Q: How can an antibody grip a site made mostly of loops, where greasy side chains lie among charges and exposed backbone? The target is kappaPI-actitoxin-Avd3c-like, from Drosophila.

Target: MKLILILACLALYLAHTQAQVRYCRGAAAFDFTQCFGFRDSGITSPVCRSRSNNNMWWFDTRDRTCKQFAYLGCLGNFNRFCTRGDCEIRCRR

Starting Fv: VH: EVQLQESGPGLVKPGGSLSLSCAASGFTFSESIMSWVRQTPERGLEWVAYILDDGRTKYAPSTVKGRFTVSRDNAKNTLYLQMNSLTSEDTAVYYCAAMVPLDSYYFDYWGQGTLVTVSS VL: DIQMTQSPASLSASVGDRVTITCRASENIGGGLAWYQQKPGKSPKLLVYNTYNLREGVPSRFSGSGSGTDFSLTISSLQPEDFATYYCQHAYTLPITFGSGTKLEIK

Here is the predicted structure of the unmutated complex.
């Protein structure tokens, strides 16, 4: 009984963390991200501010690290990730 | 159900001016990024400009030099293009277009187009 | 500016044929490519965005592929309504630019 509950809670926790990674504010509407292109915060406006996220990540090919940046809510490029972990999994090798 | 309707065709002599309008319905115009795109047989499709919901604009280099001005009236759901100092190279079909996914430069909805002719 | 080179400029095919048209970007645009269909006297219609995503209502016989600089649009079994001109467009940066078009004609 207790082991089954622990495994169920862990599975729910992992499912929630995976869903959160995919659905942050400012996440790209399209299915893929890219590991090139310089950081691009996009543009801001009244409608764009509701989509902004100060805790997004981009891959810097100059030193091959993932770095935090503020996304302004509209446009930009696809070198942007919801978490550092996602950026590192996709881009660091 | 999304509809974009440009003003009727125009004929203008070189050096002249013309205003285009585009009436929009079927979406929340005040929360959209709107664009003008033009087309000729020789040059194909050319992006002219976009305008944000709050009126800030970007222009393609081919229309730079202050000849074109994009504006919008969100209360009237209307997009405008003011064209001045026209030359024969500005002869084209002009489309208004909506960029509904705000994280991309894709044109989801287009008007039917209106022909602008600059000819002596 | 990013130049988009389409080929072929025109193509003749029969109903039921598999056709592929191509688009090359002058620099790496990742997956930021769209395809539009335009019939005579009509405005362009968005078919594919972000290289391979079909716009709602676009038949599954259309598919996009490619990445970086080389991209393709394929129609797996050509239908009578598919005879049109097709344009690619990069959505990577400003200024937005389009390819010169590929006219698909009935044979």
């Amino acid at each position: 009984m207790k082991l089954i509950l622990i495994l169920a809670c862990l599975a729910l926790y992992l499912a929630h963390t995976q869903a959160q990674v995919r659905y942050c504010r400012g996440a790209a509407a399209f299915d893929f991200t890219q590991c090139f292109g310089f950081r691009d915060s996009g543009i801001t406006s009244p409608v764009c501010r509701s989509r902004s996220n100060n805790n997004m990540w981009w891959f810097d090919t100059r030193d091959r690290t993932c770095k935090q940046f503020a996304y302004l809510g509209c446009l930009g490029n696809f070198n942007r990730f919801c978490t550092r972990g996602d950026c590192e999994i996709r881009c660091r090798r | 159900e999304v509809q974009l309707q440009e003003s009727g065709p125009g004929l203008v002599k070189p050096g002249g001016s013309l205003s285009l309008s585009c009436a929009a319905s079927g979406f929340t115009f005040s929360e959209s990024i709107m664009s003008w795109v033009r087309q000729t047989p020789e040059r194909g499709l050319e992006w002219v400009a976009y305008i944000l919901d709050d009126g800030r604009t970007k222009y393609a280099p081919s229309t730079v030099k202050g000849r074109f001005t994009v504006s919008r009236d969100n209360a009237k759901n209307t997009l405008y293009l003011q064209m001045n100092s026209l030359t024969s190279e500005d002869t084209a079909v002009y489309y208004c277009a909506a960029m509904v996914p705000l994280d991309s430069y894709y044109f989801d909805y287009w008007g039917q187009g209106t022909l602008v002719t600059v000819s002596s | 500016d990013i130049q988009m080179t389409q080929s072929p400029a025109s193509l003749s095919a029969s109903v039921g044929d598999r056709v592929t048209i191509t688009c090359r970007a002058s620099e790496n645009i990742g997956g930021g490519l769209a395809w539009y269909q335009q019939k005579p006297g009509k405005s362009p219609k968005l078919l594919v965005y972000n290289t391979y995503n079909l716009r709602e209502g676009v038949p599954s016989r259309f598919s996009g592929s490619g990445s970086g600089t080389d991209f393709s649009l394929t129609i797996s079994s050509l239908q009578p309504e598919d005879f049109a001109t097709y344009y690619c467009q990069h959505a990577y940066t400003l200024p937005i630019t389009f390819g010169s078009g590929t006219k698909l004609e009935i044979k």

A: It has to cover the greasy patches while giving buried polar groups a partner. All structures and outcomes here are computed, so each binding change is a model's judgment of the interface, not a measurement. Numbering is sequential along each chain, and each round is compared with the template, the best design so far.

Q: Round one makes heavy L102->P and light G31->D. L102, in CDR-H3, rests against target V47, R51 and C74 and shares a backbone hydrogen bond with L75; G31 has no steady contact. Could this weaken binding?

A: Yes, it likely weakens it greatly, and no reliable pose emerges. Proline lacks a backbone NH and may disrupt the pairing with L75, though the aspartate could also contribute.

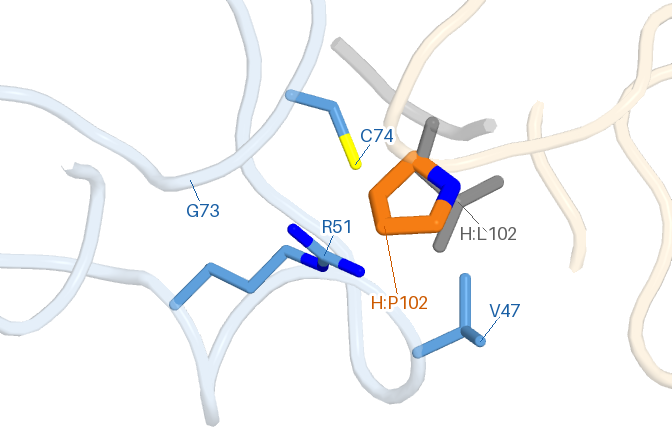
Heavy L102->P near target V47, R51 and C74, with the old side chain gray, the new one orange and target residues blue. Only one of the repeated predictions is pictured each time, with dashes for its possible hydrogen bonds; only those that persist from model to model count as bonds in the text.

Q: Next come heavy D53->I, D54->K and L102->Y. D53 hydrogen-bonds to target S45 and the V47 backbone, D54 touches P46, and L102 sits as before. What is the expected effect?

A: Binding is expected to diminish sharply, with no trustworthy pose. Isoleucine cannot make the aspartate's hydrogen bonds, which is one of several possible causes.

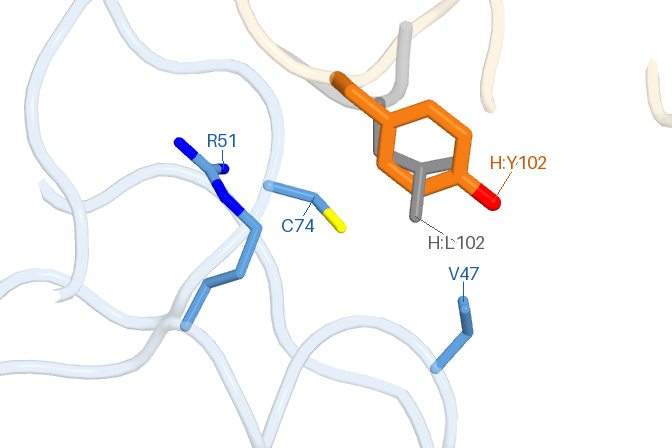
Heavy L102->Y beside target V47, R51 and C74.

Q: Heavy R56->Y replaces a hydrogen bond donor to the target T44 backbone, and light G31->R fills a position without steady contacts. Should I worry?

A: No, binding should improve, and this becomes the template. Y56 lies against target I43, light R31 grazes target D31, and light Y92 now meets F36. Extra nonpolar contact may help, but neither mutation is isolated.

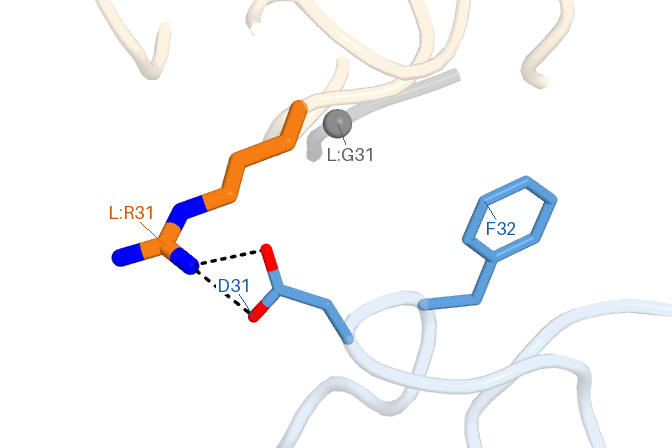
Light G31->R near target D31 and F32.

Q: Light G30->S and R31->K change residues that only brush target F36 and D31, respectively. Do they reduce binding?

A: Yes, a large drop is predicted, with no dependable pose. Such faint contacts hardly explain it; perhaps CDR-L1 needs glycine's flexibility or arginine's branched, hydrogen-bonding tip.

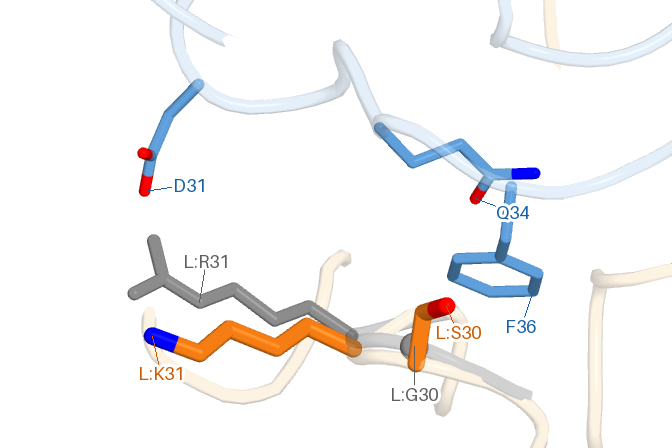
Light G30->S and R31->K, laid onto the template's pose, near target D31, Q34 and F36.

Q: Consider heavy D54->S, L102->G and S104->P. D54 touches target S45 and P46, L102 lies on V47, R51 and C74, and S104 skims L75 and F78. Does the interaction weaken?

A: Yes, the model has it weakening greatly and finds no convincing pose. Glycine removes a packed side chain while proline constrains the backbone, so CDR-H3 may lose its fit.

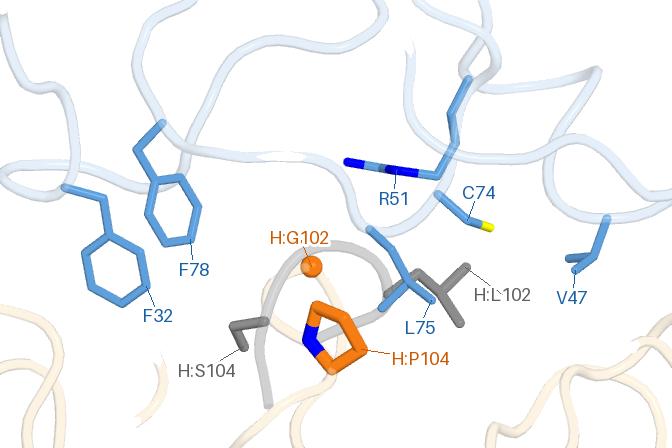
Heavy L102->G and S104->P, laid onto the template's pose, near target R51, C74, L75 and F78.

Q: Could heavy D54->N, next to target S45 and P46, and light N28->H, against F36, weaken binding?

A: Yes, they likely do. Both keep their partners, and light Y92 even gains target Q34, so the contacts don't explain the loss. Removing a negative charge may matter on this arginine-rich target.

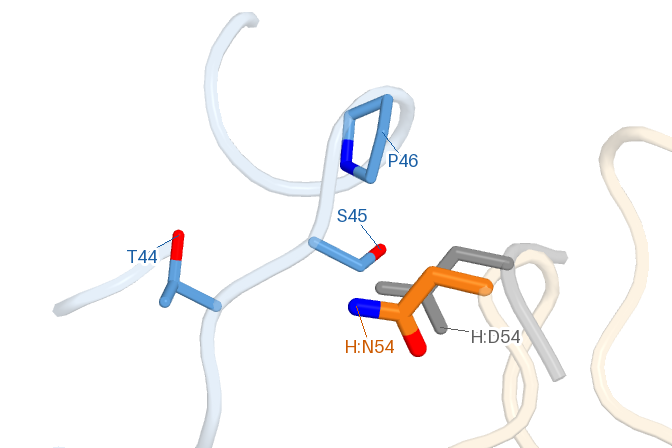
Heavy D54->N beside target T44, S45 and P46.

Q: Heavy I33 touches target L75, while light N50 touches F32 and hydrogen-bonds to the D31 backbone. What should heavy I33->F with light N50->M do?

A: They are expected to leave binding about the same, so the template stays. Heavy F33 reaches target V47, C48, C74 and L75; light M50 loses the hydrogen bond but covers F32 and F78. More contacts need not mean a better fit.

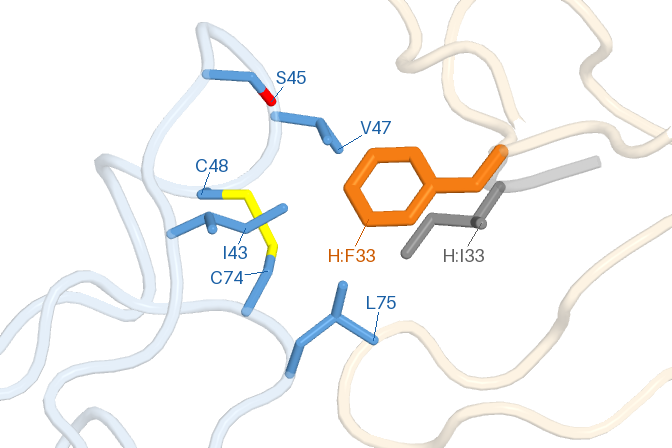
Heavy I33->F among target V47, C48, C74 and L75.

Q: Should I be concerned about heavy L52->Y and L102->V? L52 leans on target I43, and L102 on V47, R51 and C74.

A: Yes, binding is predicted to worsen severely, without a credible pose. Tyrosine may crowd the space by I43, or valine may be too short to fill leucine's place.

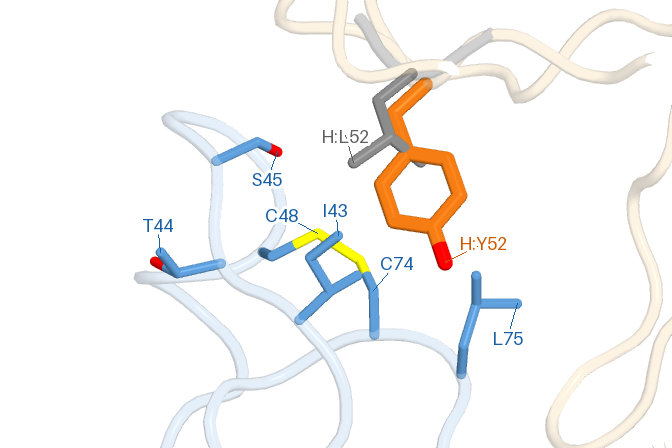
Heavy L52->Y, laid onto the template's pose, near target I43, S45 and L75.

Q: Heavy L102->N alters that same contact with V47, R51 and C74, and heavy Y106->G removes a ring touching target F32. Is binding reduced?

A: Yes, greatly, according to the prediction, and the pose is unresolved. Both mutations strip nonpolar surface from CDR-H3, a plausible cause.

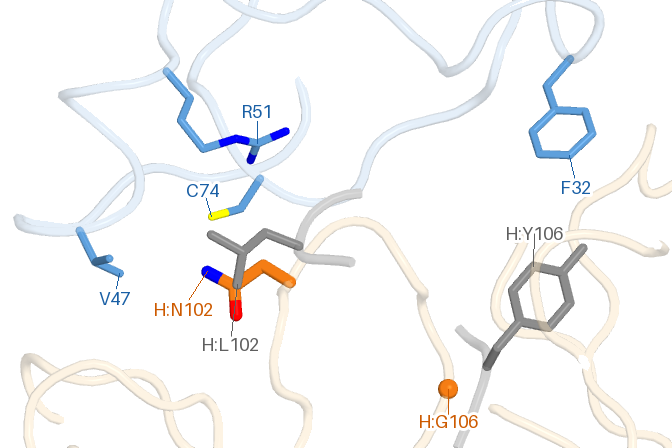
Heavy L102->N and Y106->G near target F32, V47, R51 and C74.

Q: Light N50->M returns, now with light Y92->F. N50 contacts target F32 and the D31 backbone, and Y92 contacts F36. Does this weaken the interaction?

A: No, it is predicted to tighten, and both mutations enter the template. M50 spans target F32 and F78, while F92 stays on F36. Less polar side chains plausibly suit these rings. Since N50->M brought no net gain alongside heavy I33->F, either Y92->F helps here or I33->F masked a benefit there.

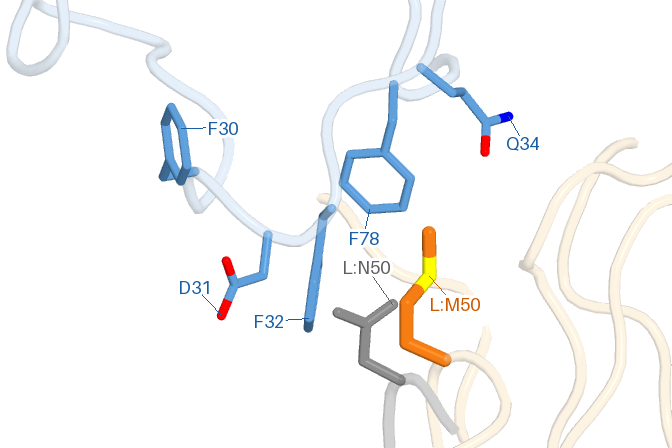
Light N50->M near target D31, F32 and F78.

Q: Could heavy P101->N, heavy L102->I and light Y52->N weaken binding? Only L102 has steady contacts, with target V47, R51, C74 and L75.

A: Yes, a major loss is likely, and the model settles on no pose. Proline may brace CDR-H3 without touching the target, though the three effects can't be separated.

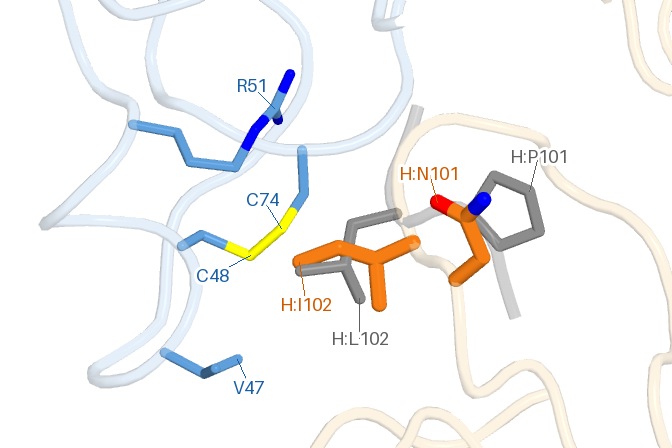
Heavy P101->N and L102->I near target V47, R51 and C74.

Q: What is expected of heavy L102->I with heavy S104->N? The leucine has those same partners, and the serine just grazes target F32, L75 and F78.

A: Binding is expected to fall steeply. I102 keeps R51, C74 and the L75 backbone bond but loses V47, and N104 presses on F78. A larger polar group may sit poorly against that ring.

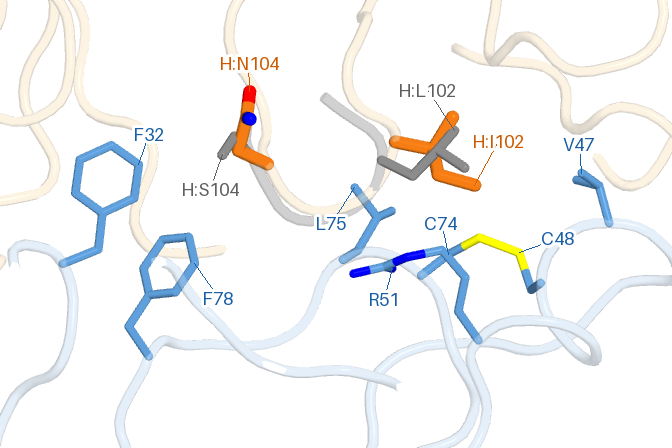
Heavy L102->I and S104->N near target R51, C74, L75 and F78.

Q: In this template, light R31 hydrogen-bonds to the backbone of target D31 and T33, and light M50 covers F32 and F78. Are R31->F and M50->N cause for worry?

A: Yes, binding is predicted to worsen. F31 only brushes target D31, and N50 keeps just F32. Heavy D103 also loses target F78, and light Y49 loses F32. Lost hydrogen bonds and thinner aromatic coverage probably share the responsibility.

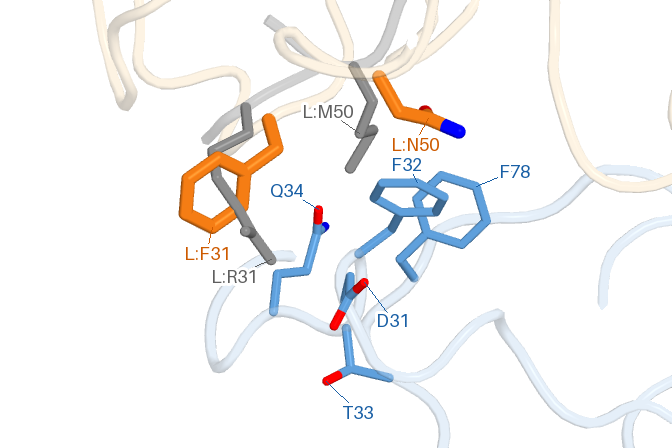
Light R31->F and M50->N near target D31, F32, T33 and F78.

Q: Do heavy Y56->F and L102->N reduce binding? Y56 rests on target I43, and L102 on V47, R51 and C74.

A: Yes, the predicted reduction is large. F56 has no steady contact, N102 retains only the L75 backbone bond, and heavy D103 loses F78. That bond apparently isn't enough without side-chain packing around it.

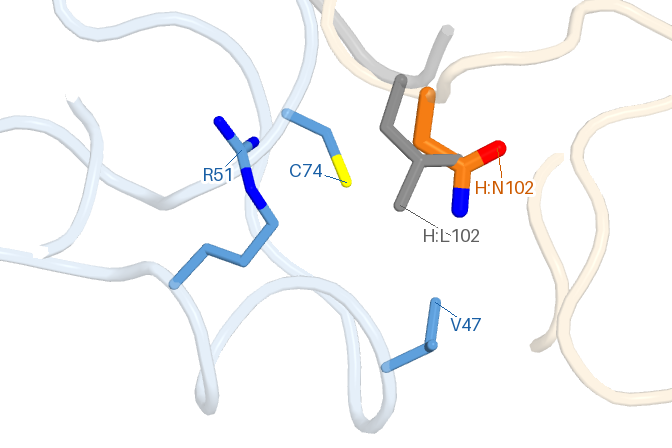
Heavy L102->N beside target V47, R51 and C74.

Q: Now heavy L102->I comes with light R55->Q and L94->E. L102 contacts target V47, R51, C74 and L75, while neither light residue has a steady partner. Does the interaction weaken?

A: No, it is predicted to tighten, and all three are kept. I102 holds R51, C74 and the L75 backbone bond, Q55 has no steady contact, and E94 skims L75. Both light mutations make the binder more negative, which may suit this positively charged target. Isoleucine is evidently tolerated, so its earlier setbacks may owe more to the accompanying mutations.

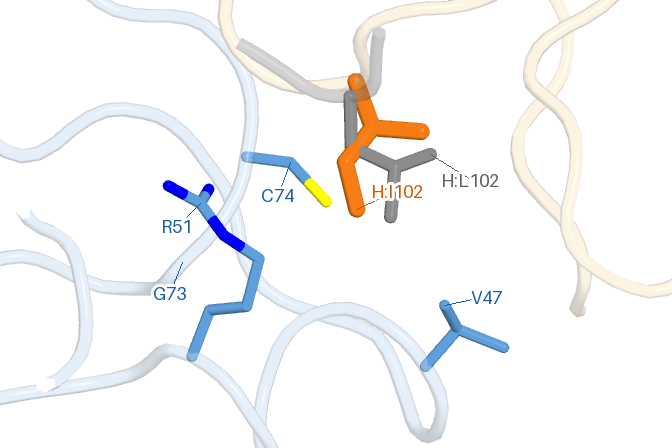
Heavy L102->I near target V47, R51, G73 and C74.

Q: Which design is best overall?

A: That last one, with a confidently modelled interface and far better predicted binding than the start. It carries heavy R56->Y and L102->I, plus light G31->R, N50->M, R55->Q, Y92->F and L94->E.

Final Fv: VH: EVQLQESGPGLVKPGGSLSLSCAASGFTFSESIMSWVRQTPERGLEWVAYILDDGYTKYAPSTVKGRFTVSRDNAKNTLYLQMNSLTSEDTAVYYCAAMVPIDSYYFDYWGQGTLVTVSS VL: DIQMTQSPASLSASVGDRVTITCRASENIGRGLAWYQQKPGKSPKLLVYMTYNLQEGVPSRFSGSGSGTDFSLTISSLQPEDFATYYCQHAFTEPITFGSGTKLEIK

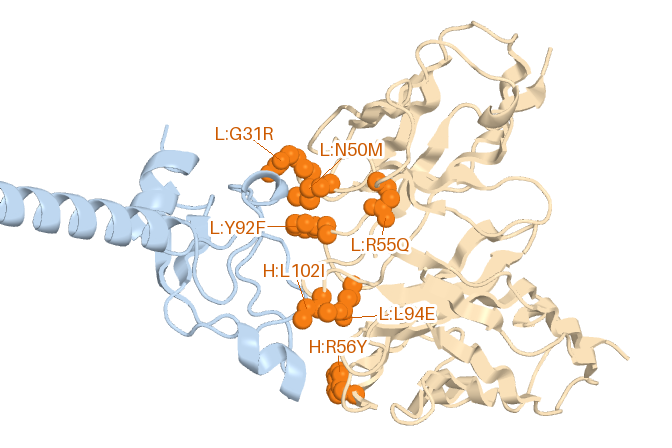
The final complex, with the target pale blue, the binder pale orange and side chains that differ from the start as orange spheres.

Q: What does this target want from a binder?

A: The predictions favor leucine or isoleucine at heavy 102, packed against target R51 and C74 and paired with the L75 backbone. Beside it, heavy D103 forms salt bridges with R51 and R80. In heavy CDR-H2, they favor D53 for hydrogen bonds to target S45 and V47, D54 by P46, and L52 and Y56 on I43.

On the light chain, they favor arginine at 31 for the backbone of target D31 and T33, methionine at 50 over F32 and F78, and phenylalanine at 92 against F36, G37, F38 and N77.

They disfavor small, polar, aromatic or proline replacements at heavy 102, and changes to heavy P101, S104 and Y106 or light G30. Because mutations always come in groups, each of these preferences remains an inference.